# Designing a minibinder for a dienelactone hydrolase domain

A phenylalanine on one of the target's helices offers a broad, oily ring for a binder to gather around. The target is a dienelactone hydrolase domain-containing protein from Hypocreomycetidae, and the binder is an 87-residue minibinder. Every structure and effect here is predicted, and none is measured.

Target sequence: MLITESFVDVQTVANGKESTMRIYVFHPTIPGYPNARFPGVALFSEIYQVTGPVARFARQIAGHGYIVAAPSSYHDFVGPEPLKYDAADTDRGNDFKIQKTLESYDADSYKTVDHLLSLPTCTGLIGSTGMCLGGHLAFRAAV

Starting binder: FTVIAWFGPNEIIVWVFPDDDDDFDLDKADLFYLRQLNEDDDRPVEERPSILTARLDGRVRTYRGTRKELKALMRELFDRMERENFQ

The predicted pose of the binder on its target:
Amino acid sequence: MLITESFVDVQTVANGKESTMRIYVFHPTIPGYPNARFPGVALFSEIYQVTGPVARFARQIAGHGYIVAAPSSYHDFVGPEPLKYDAADTDRGNDFKIQKTLESYDADSYKTVDHLLSLPTCTGLIGSTGMCLGGHLAFRAAV
Amino acid sequence: FTVIAWFGPNEIIVWVFPDDDDDFDLDKADLFYLRQLNEDDDRPVEERPSILTARLDGRVRTYRGTRKELKALMRELFDRMERENFQ
């Protein structure tokens, strides 16, 4: 199964202000079946946004027949590019995590799920997943 | 840990896998399964009578309440599980 990688930029609310959140999209593709439909999965990252390992996990999920949407969580503070796995950026990511409110995380989650539901190739079945912080966010998205 | 969840108006299922589970073994995972008791219920979704089955550390418990009450209980149980695992 081939995977098309893209992104969309959506408007959301961050700390009472308008913000643009990038959602990376990993869409499965079956040659000859452009209208094939798949369930959607919101994939939530750790404090480093959508890094190489998170993108690899997204590709694995999409390879099993799921449309994966991975939001870049810290649009409140920085651009969508991933933080580095070093001490300085770990401190930055932890600071962003402390500053970002639950309401802001929830708003991002709602927009991510809404994007999946908007896709004509989405069946309307929605799941979520993630590790550590992403696991907390995946739980919140479901409950 | 890794979370995998599926959710909608009638049910929510959440699997929580330990960090050392490369295979995502469903029998080893903690489980939260919230479902609506009556599919023909015409009440607002959050007020519908529901049942939560929670398997935590191999122990299964069942709770009854509205969907809203059981979602709050799921959050509380999840928070407690995390505190006990990260102390």
């Amino acid at each position: 199964m081939l995977i098309t990688e893209s992104f969309v930029d959506v408007q959301t609310v961050a700390n009472g202000k308008e913000s643009t959140m990038r959602i990376y999209v990993f869409h499965p593709t079956i040659p000859g079946y452009p209208n094939a439909r798949f369930p959607g999965v919101a994939l939530f990252s750790e404090i480093y946004q959508v890094t190489g390992p998170v993108a690899r996990f997204a590709r694995q999920i999409a390879g099993h027949g799921y449309i994966v949407a991975a939001p870049s969580s810290y649009h409140d503070f920085v651009g969508p590019e991933p933080l580095k796995y070093d001490a300085a950026d770990t401190d930055r990511g932890n600071d962003f995590k402390i500053q970002k409110t639950l309401e802001s995380y929830d708003a991002d989650s709602y927009k991510t799920v809404d994007h999946l539901l908007s896709l004509p190739t989405c069946t309307g079945l929605i799941g979520s997943t993630g590790m550590c912080l992403g696991g907390h966010l995946a739980f919140r998205a479901a409950v | 840990f890794t979370v995998i969840a599926w959710f909608g108006p009638n049910e929510i299922i959440v699997w929580v896998f330990p960090d050392d589970d490369d295979d995502f073994d469903l029998d080893k995972a903690d489980l939260f399964y919230l479902r609506q008791l009556n599919e023909d219920d015409d009440r607002p979704v959050e007020e519908r009578p529901s049942i939560l089955t929670a398997r935590l550390d191999g122990r299964v418990r069942t709770y009854r309440g509205t969907r809203k009450e059981l979602k709050a209980l799921m959050r509380e149980l999840f928070d407690r599980m995390e505190r006990e695992n990260f102390q």

The binder's first strand pairs, backbone to backbone, with the target strand running from Ile126 to Met131. Its other strands and its helix lie against the target's His136, Phe139, Ala142 and Val143. Each variant mutates the working design, the best binder so far, and is compared with it.

## The strands and their neighbours

If isoleucine 4 to asparagine and isoleucine 12 to phenylalanine go into the binder, is the complex more or less stable?

Prediction: Far less stable. Originally, Ile4 on the first strand grazes target Ser128 and Thr129, while Ile12 on the second rests on target Ala142. The variant cannot be placed reliably on the target. Asparagine suits strands poorly and phenylalanine may crowd its neighbours, but their effects cannot be separated.

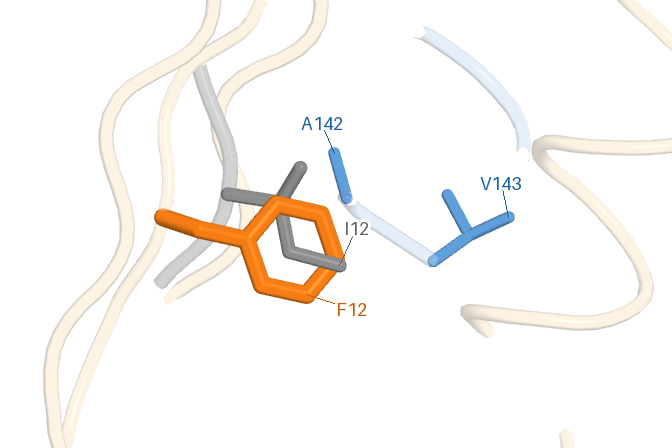
Isoleucine 12 (gray) to phenylalanine (orange), with target Ala142 and Val143 in blue. In every panel, a dashed line is a polar contact in that particular model; only those that persist from model to model count as bonds in the text.

Could isoleucine 12 to leucine, with glutamate 82 to asparagine, cost the binder some grip?

Prediction: Yes, the grip loosens. Leu12 reaches target Val143 as well as Ala142. On the binder's helix, Glu82 lies against target His136 and hydrogen-bonds to it, whereas the shorter Asn82 makes no lasting contact. Either mutation could be responsible.

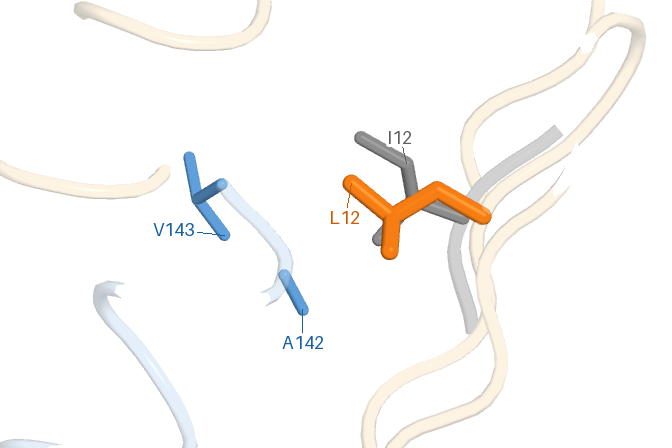
Isoleucine 12 to leucine, beside target Ala142 and Val143.

How does isoleucine 4 to phenylalanine affect recognition of the target?

Prediction: Recognition improves. Where Ile4 only brushes the target strand, Phe4 settles against target Phe57 and Thr129. The larger ring probably covers hydrophobic surface beyond isoleucine's reach. Phe4 joins the working design.

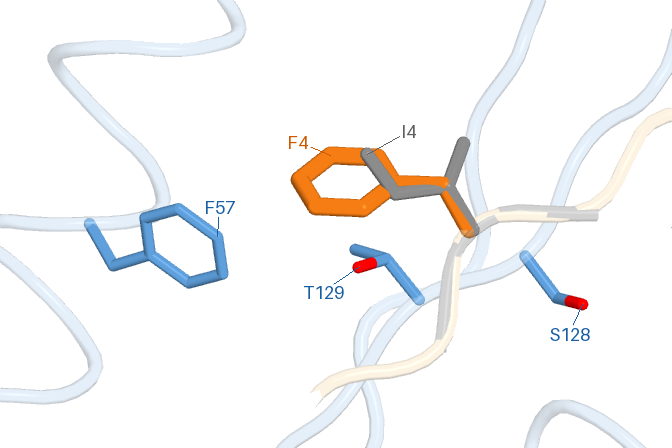
Isoleucine 4 to phenylalanine, with target Phe57, Ser128 and Thr129.

True or false: alanine 5 to methionine strengthens binding?

Prediction: False; binding gets much weaker. Ala5, in the first strand, shares a backbone hydrogen bond with target Ser128. With methionine, no convincing bound arrangement emerges. A long side chain may not fit where the strands draw together.

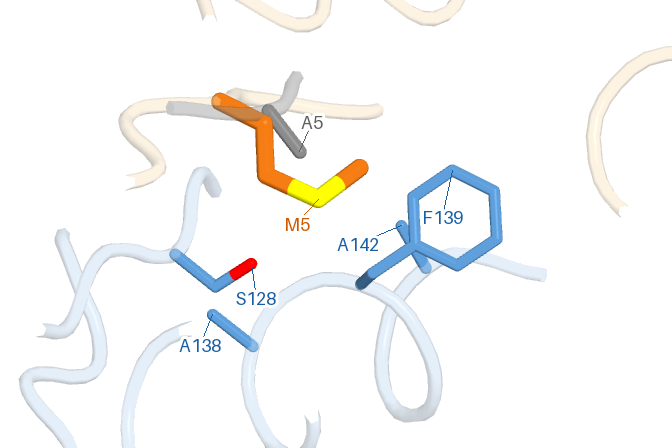
Alanine 5 to methionine, among target Ser128, Ala138, Phe139 and Ala142.

Do phenylalanine 1 to tyrosine and phenylalanine 78 to tyrosine compromise binding relative to the working design?

Prediction: Yes, they compromise it. At the binder's tip, Tyr1 keeps the backbone bond to target Cys132 and the contact with Gly135, but leaves His136. On the helix, Tyr78 meets target His136 and Phe139 just as Phe78 does. Burying a hydroxyl can be costly, though neither mutation is tested alone.

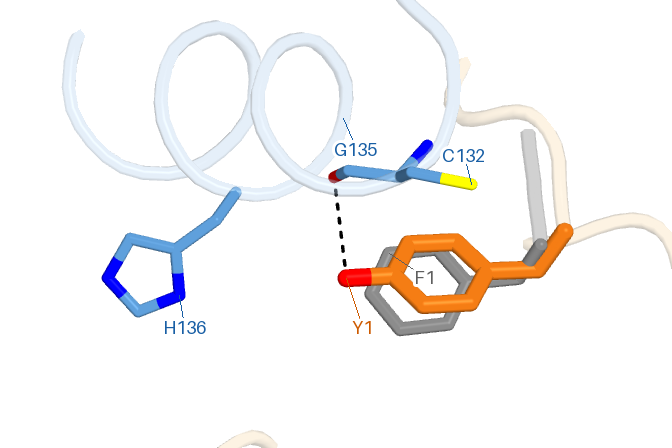
Phenylalanine 1 to tyrosine, near target Cys132, Gly135 and His136.

With phenylalanine 4 to isoleucine and glutamine 36 to arginine, is the complex more or less stable?

Prediction: About equally stable. Ile4 gives up target Phe57 and again skims Ser128 and Thr129. Position 36, on the third strand, has no persistent target contact with either side chain. Given the earlier gain from Phe4, the contacts do not explain this tie. The working design keeps Phe4 and Gln36.

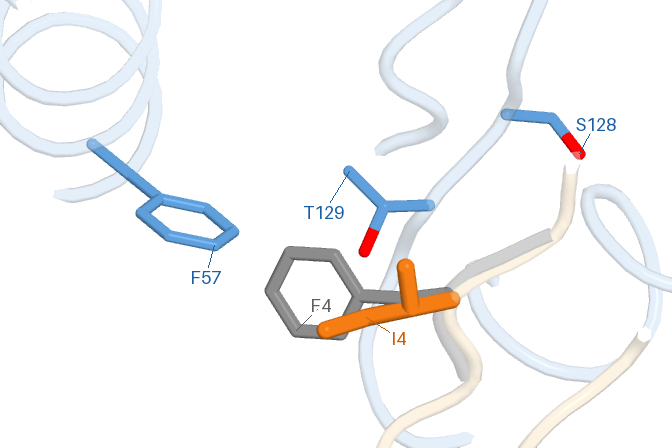
Phenylalanine 4 to isoleucine, with target Phe57, Ser128 and Thr129.

## The outlying loops

Could proline 18 to alanine and phenylalanine 86 to tyrosine loosen the binder's grip?

Prediction: No, the grip tightens. Neither loop position engages the target steadily, before or after, so contacts offer no explanation. An effect on the binder's own fold is possible. Both mutations are carried forward.

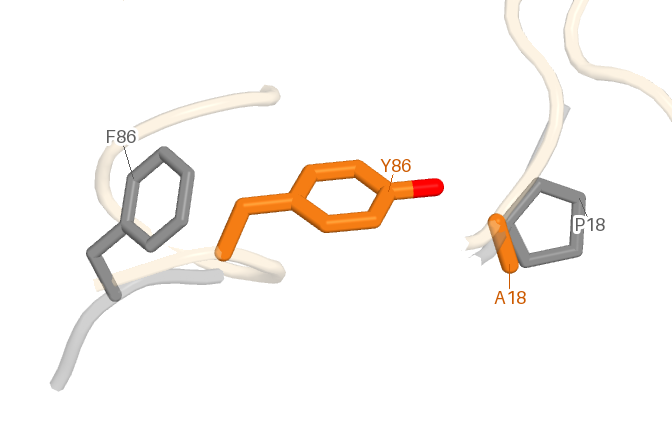
Proline 18 to alanine and phenylalanine 86 to tyrosine, with the old binder laid onto the new pose.

## Around the target's helix

What do isoleucine 12 to methionine and valine 14 to alanine do to recognition?

Prediction: Recognition suffers. On the second strand, Met12 holds target Ala142 but loses Val143, which Ile12 touches in the working design. Ala14 still meets target Phe139, now joined by the binder's Val3 and Phe32. Binder Arg75 loses its hydrogen bond to the Val143 backbone and sits near target Arg140, a like charge. Together the mutations may unsettle this patch.

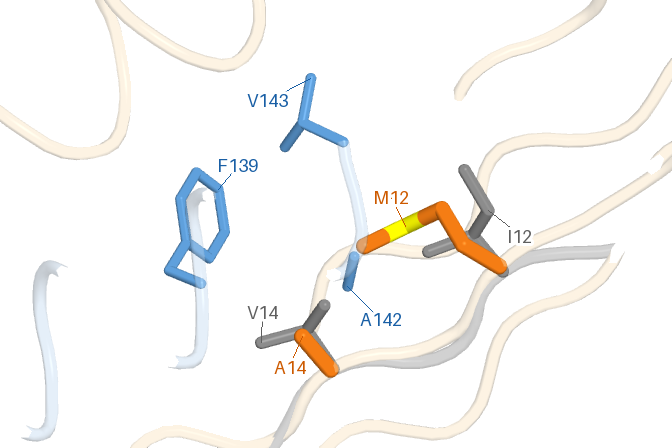
Isoleucine 12 to methionine and valine 14 to alanine, with target Phe139, Ala142 and Val143.

True or false: phenylalanine 1 to tyrosine plus phenylalanine 4 to methionine strengthens binding?

Prediction: False; binding is essentially unchanged. Tyr1 retains its backbone bond and trades contact with target His136 for Cys132, while Met4 only grazes target Phe57, Ser128 and Thr129. Binder Ile12 and Glu82 also lose some packing. The pair appears tolerated despite these losses, but is not adopted.

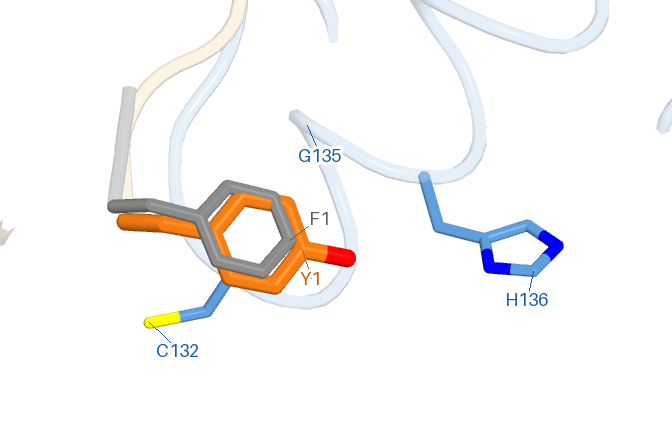
Phenylalanine 1 to tyrosine, beside target Cys132, Gly135 and His136.

Does phenylalanine 78 to leucine compromise binding?

Prediction: Yes, severely. Leu78 still touches target Phe139 and adds His136. The binder's Val3, Val16 and Phe32 close in on Phe139, while Ile12 loses target Val143. The contacts alone do not account for so large a drop. Since the Tyr78 variant also fares worse, this helix position may need the shape of a plain phenyl ring.

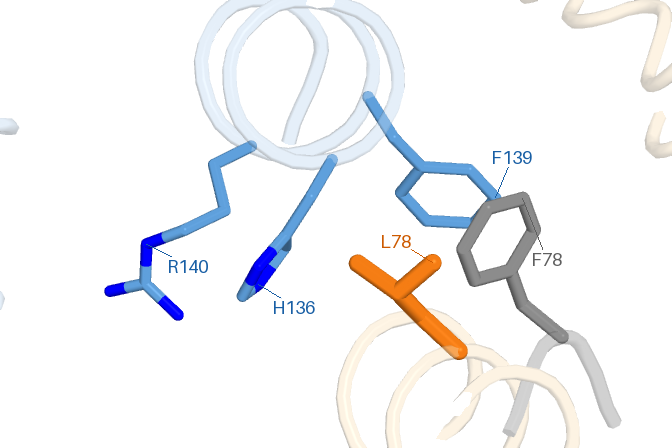
Phenylalanine 78 to leucine, with target His136, Phe139 and Arg140.

If lysine 71 to tyrosine goes into the binder's helix, is the complex more or less stable?

Prediction: Less stable. Both side chains lean on target Val143, but with tyrosine, binder Ile12 loses that residue and Phe78 gains target His136. A rigid ring may fit this corner less easily than lysine's flexible chain.

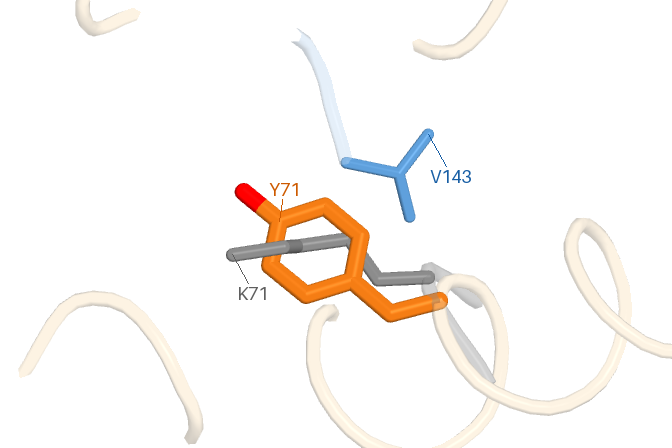
Lysine 71 to tyrosine, next to target Val143.

Could glutamate 82 to isoleucine cost the binder some grip?

Prediction: No, the grip tightens. Glutamate's hydrogen bond to target His136 disappears, and Ile82 hardly reaches that residue, while binder Phe1 gains packing against target Cys132. The hydrogen bond seems dispensable, perhaps because it does not repay the cost of drawing a charge out of water. Ile82 enters the working design.

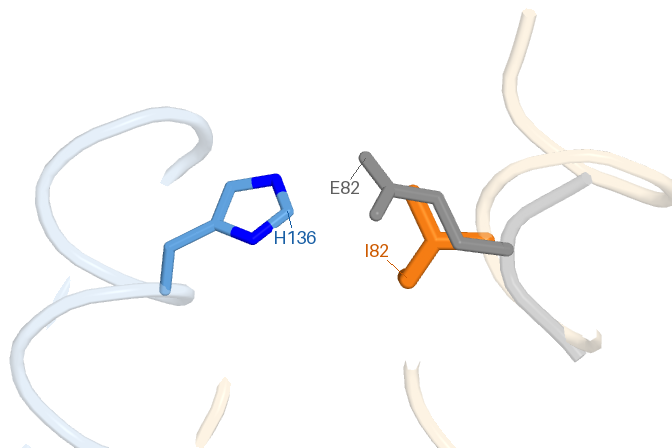
Glutamate 82 to isoleucine, next to target His136.

## The margins of the interface

How does lysine 68 to arginine affect recognition?

Prediction: Recognition looks essentially the same. This helix position keeps its positive charge and forms no lasting target contact either way. Lys68 stays.

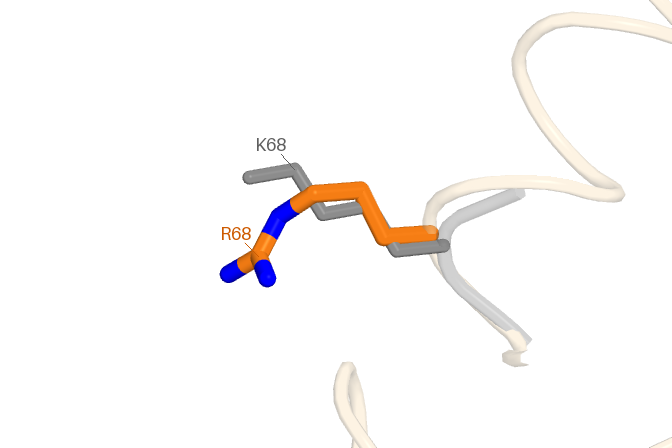
Lysine 68 to arginine, with no target residue close enough to show.

True or false: glutamine 36 to leucine strengthens binding?

Prediction: False; binding is essentially unchanged. Neither the polar nor the oily side chain engages the target from this third-strand position, which probably explains the indifference. Gln36 stays.

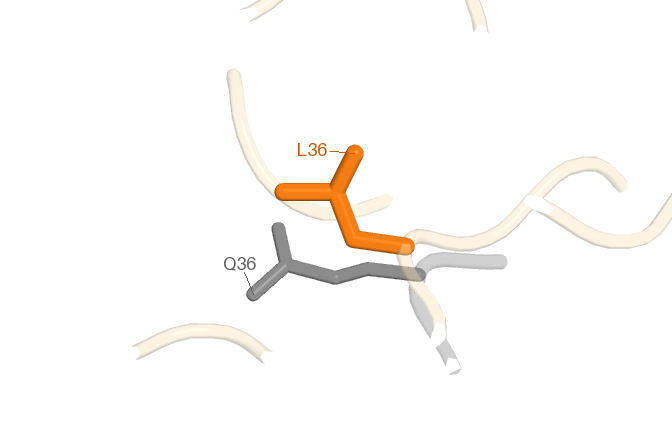
Glutamine 36 to leucine, with no target residue nearby.

## The ends of the target's helix

Does arginine 75 to leucine compromise binding relative to the working design?

Prediction: Yes, it does. From the binder's helix, Arg75 lies against target Phe139 and Val143 and hydrogen-bonds to the Val143 backbone. Leucine preserves the packing but cannot make that bond, a likely source of the loss. Binder Ile12 also slips off Val143, and new contacts from Phe32 and Phe78 do not compensate.

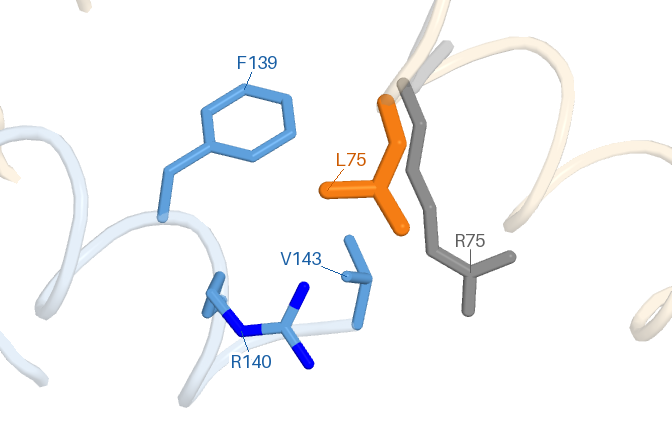
Arginine 75 to leucine, with target Phe139, Arg140 and Val143.

With phenylalanine 1 to glutamate, is the complex more or less stable?

Prediction: Less stable. The backbone bond to target Cys132 survives, but the ring's packing against Cys132, Gly135 and His136 is gone, although binder Phe78 picks up His136. A charged side chain is probably a poor cover for this surface.

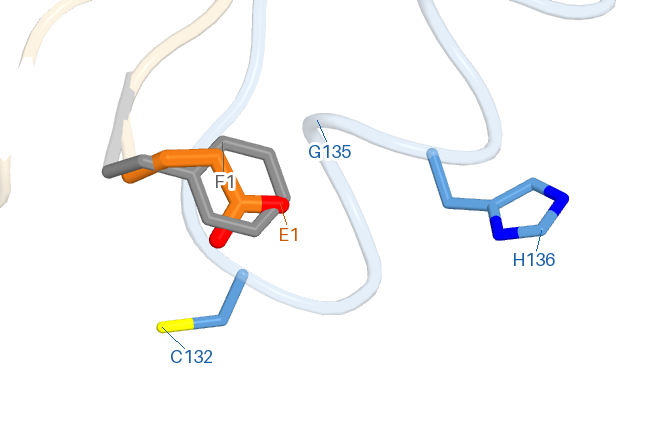
Phenylalanine 1 to glutamate, near target Cys132, Gly135 and His136.

Could arginine 75 to tyrosine cost the binder some grip?

Prediction: Yes, the grip loosens. Tyr75 still covers target Phe139 and Val143, and binder Phe78 gains target His136, but the bond to the Val143 backbone is missing. Tyrosine can donate a hydrogen bond, yet its stiff ring may hold the hydroxyl out of position.

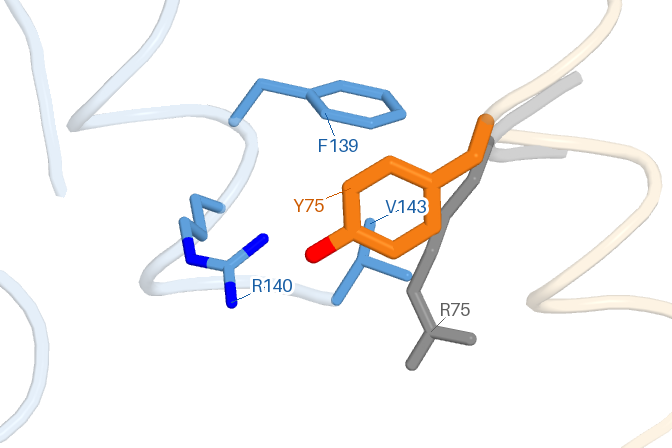
Arginine 75 to tyrosine, with target Phe139, Arg140 and Val143.

What does arginine 75 to methionine do to recognition?

Prediction: Recognition suffers. Methionine mimics arginine's flexible stalk against target Phe139 and Val143, and binder Phe78 again reaches target His136. Like leucine and tyrosine, it keeps the packing and loses the hydrogen bond, suggesting that arginine's charged, hydrogen-bonding tip matters.

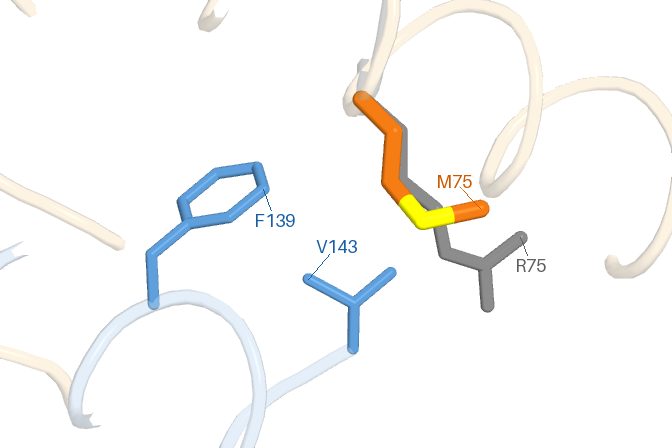
Arginine 75 to methionine, beside target Phe139 and Val143.

## Between the target's strand and helix

True or false: phenylalanine 7 to valine strengthens binding?

Prediction: False; binding gets weaker. Phe7, on the first strand, spans target Ile126, Gly127, Ser128, Ala141 and Ala142, and shares a backbone bond with Ile126. Val7 keeps only Ala142, and binder Ile12 loses both Ala142 and Val143. The large ring appears to anchor this end of the pairing.

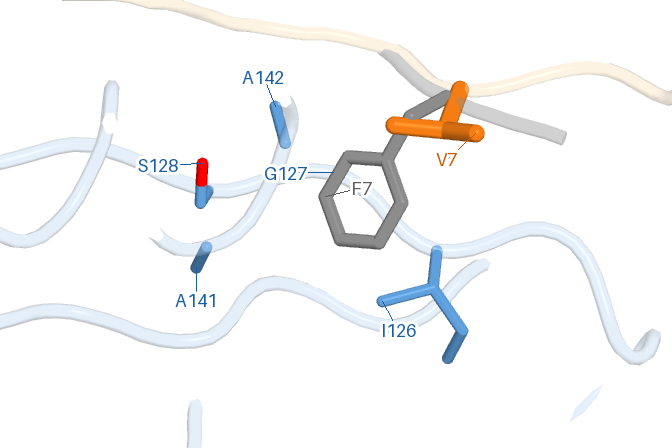
Phenylalanine 7 to valine, among target Ile126, Gly127, Ser128, Ala141 and Ala142.

## The whole interface

The best design combines isoleucine 4 to phenylalanine, proline 18 to alanine, glutamate 82 to isoleucine and phenylalanine 86 to tyrosine. It is predicted to bind far better than the starting binder, with a confidently modelled interface.

Final binder: FTVFAWFGPNEIIVWVFADDDDDFDLDKADLFYLRQLNEDDDRPVEERPSILTARLDGRVRTYRGTRKELKALMRELFDRMIRENYQ

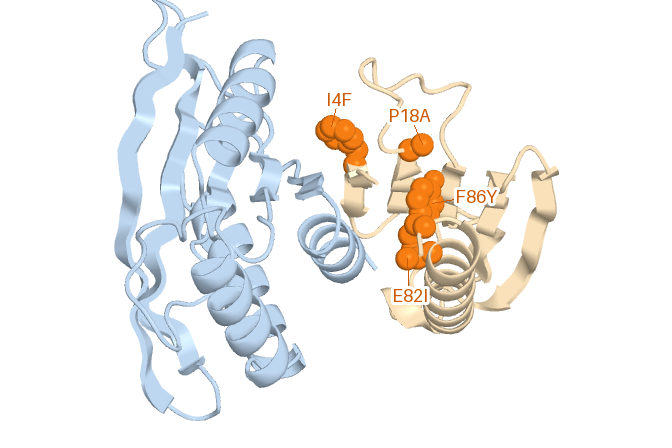
The final complex, with the target pale blue, the binder pale orange and the mutated side chains as orange spheres.

The predictions favor a binder whose first strand pairs with the target backbone from Ile126 to Cys132. Along it, they favor an aromatic ring at binder position 1, a small alanine at 5 and phenylalanine at 7. Phenylalanine at 4 usefully reaches target Phe57, although some paired mutations do as well without it.

Around target Phe139, Ala142 and Val143, the predictions favor a hydrophobic patch built from the binder's Ile12, Val14, Met74 and Phe78, edged by a flexible Lys71 and by Arg75 bonding to the target backbone. At position 82 they prefer isoleucine to glutamate. They argue against a long side chain at 5, a negative charge at 1, replacing the rings at 7 or 78 with smaller aliphatic groups, and giving up the arginine at 75.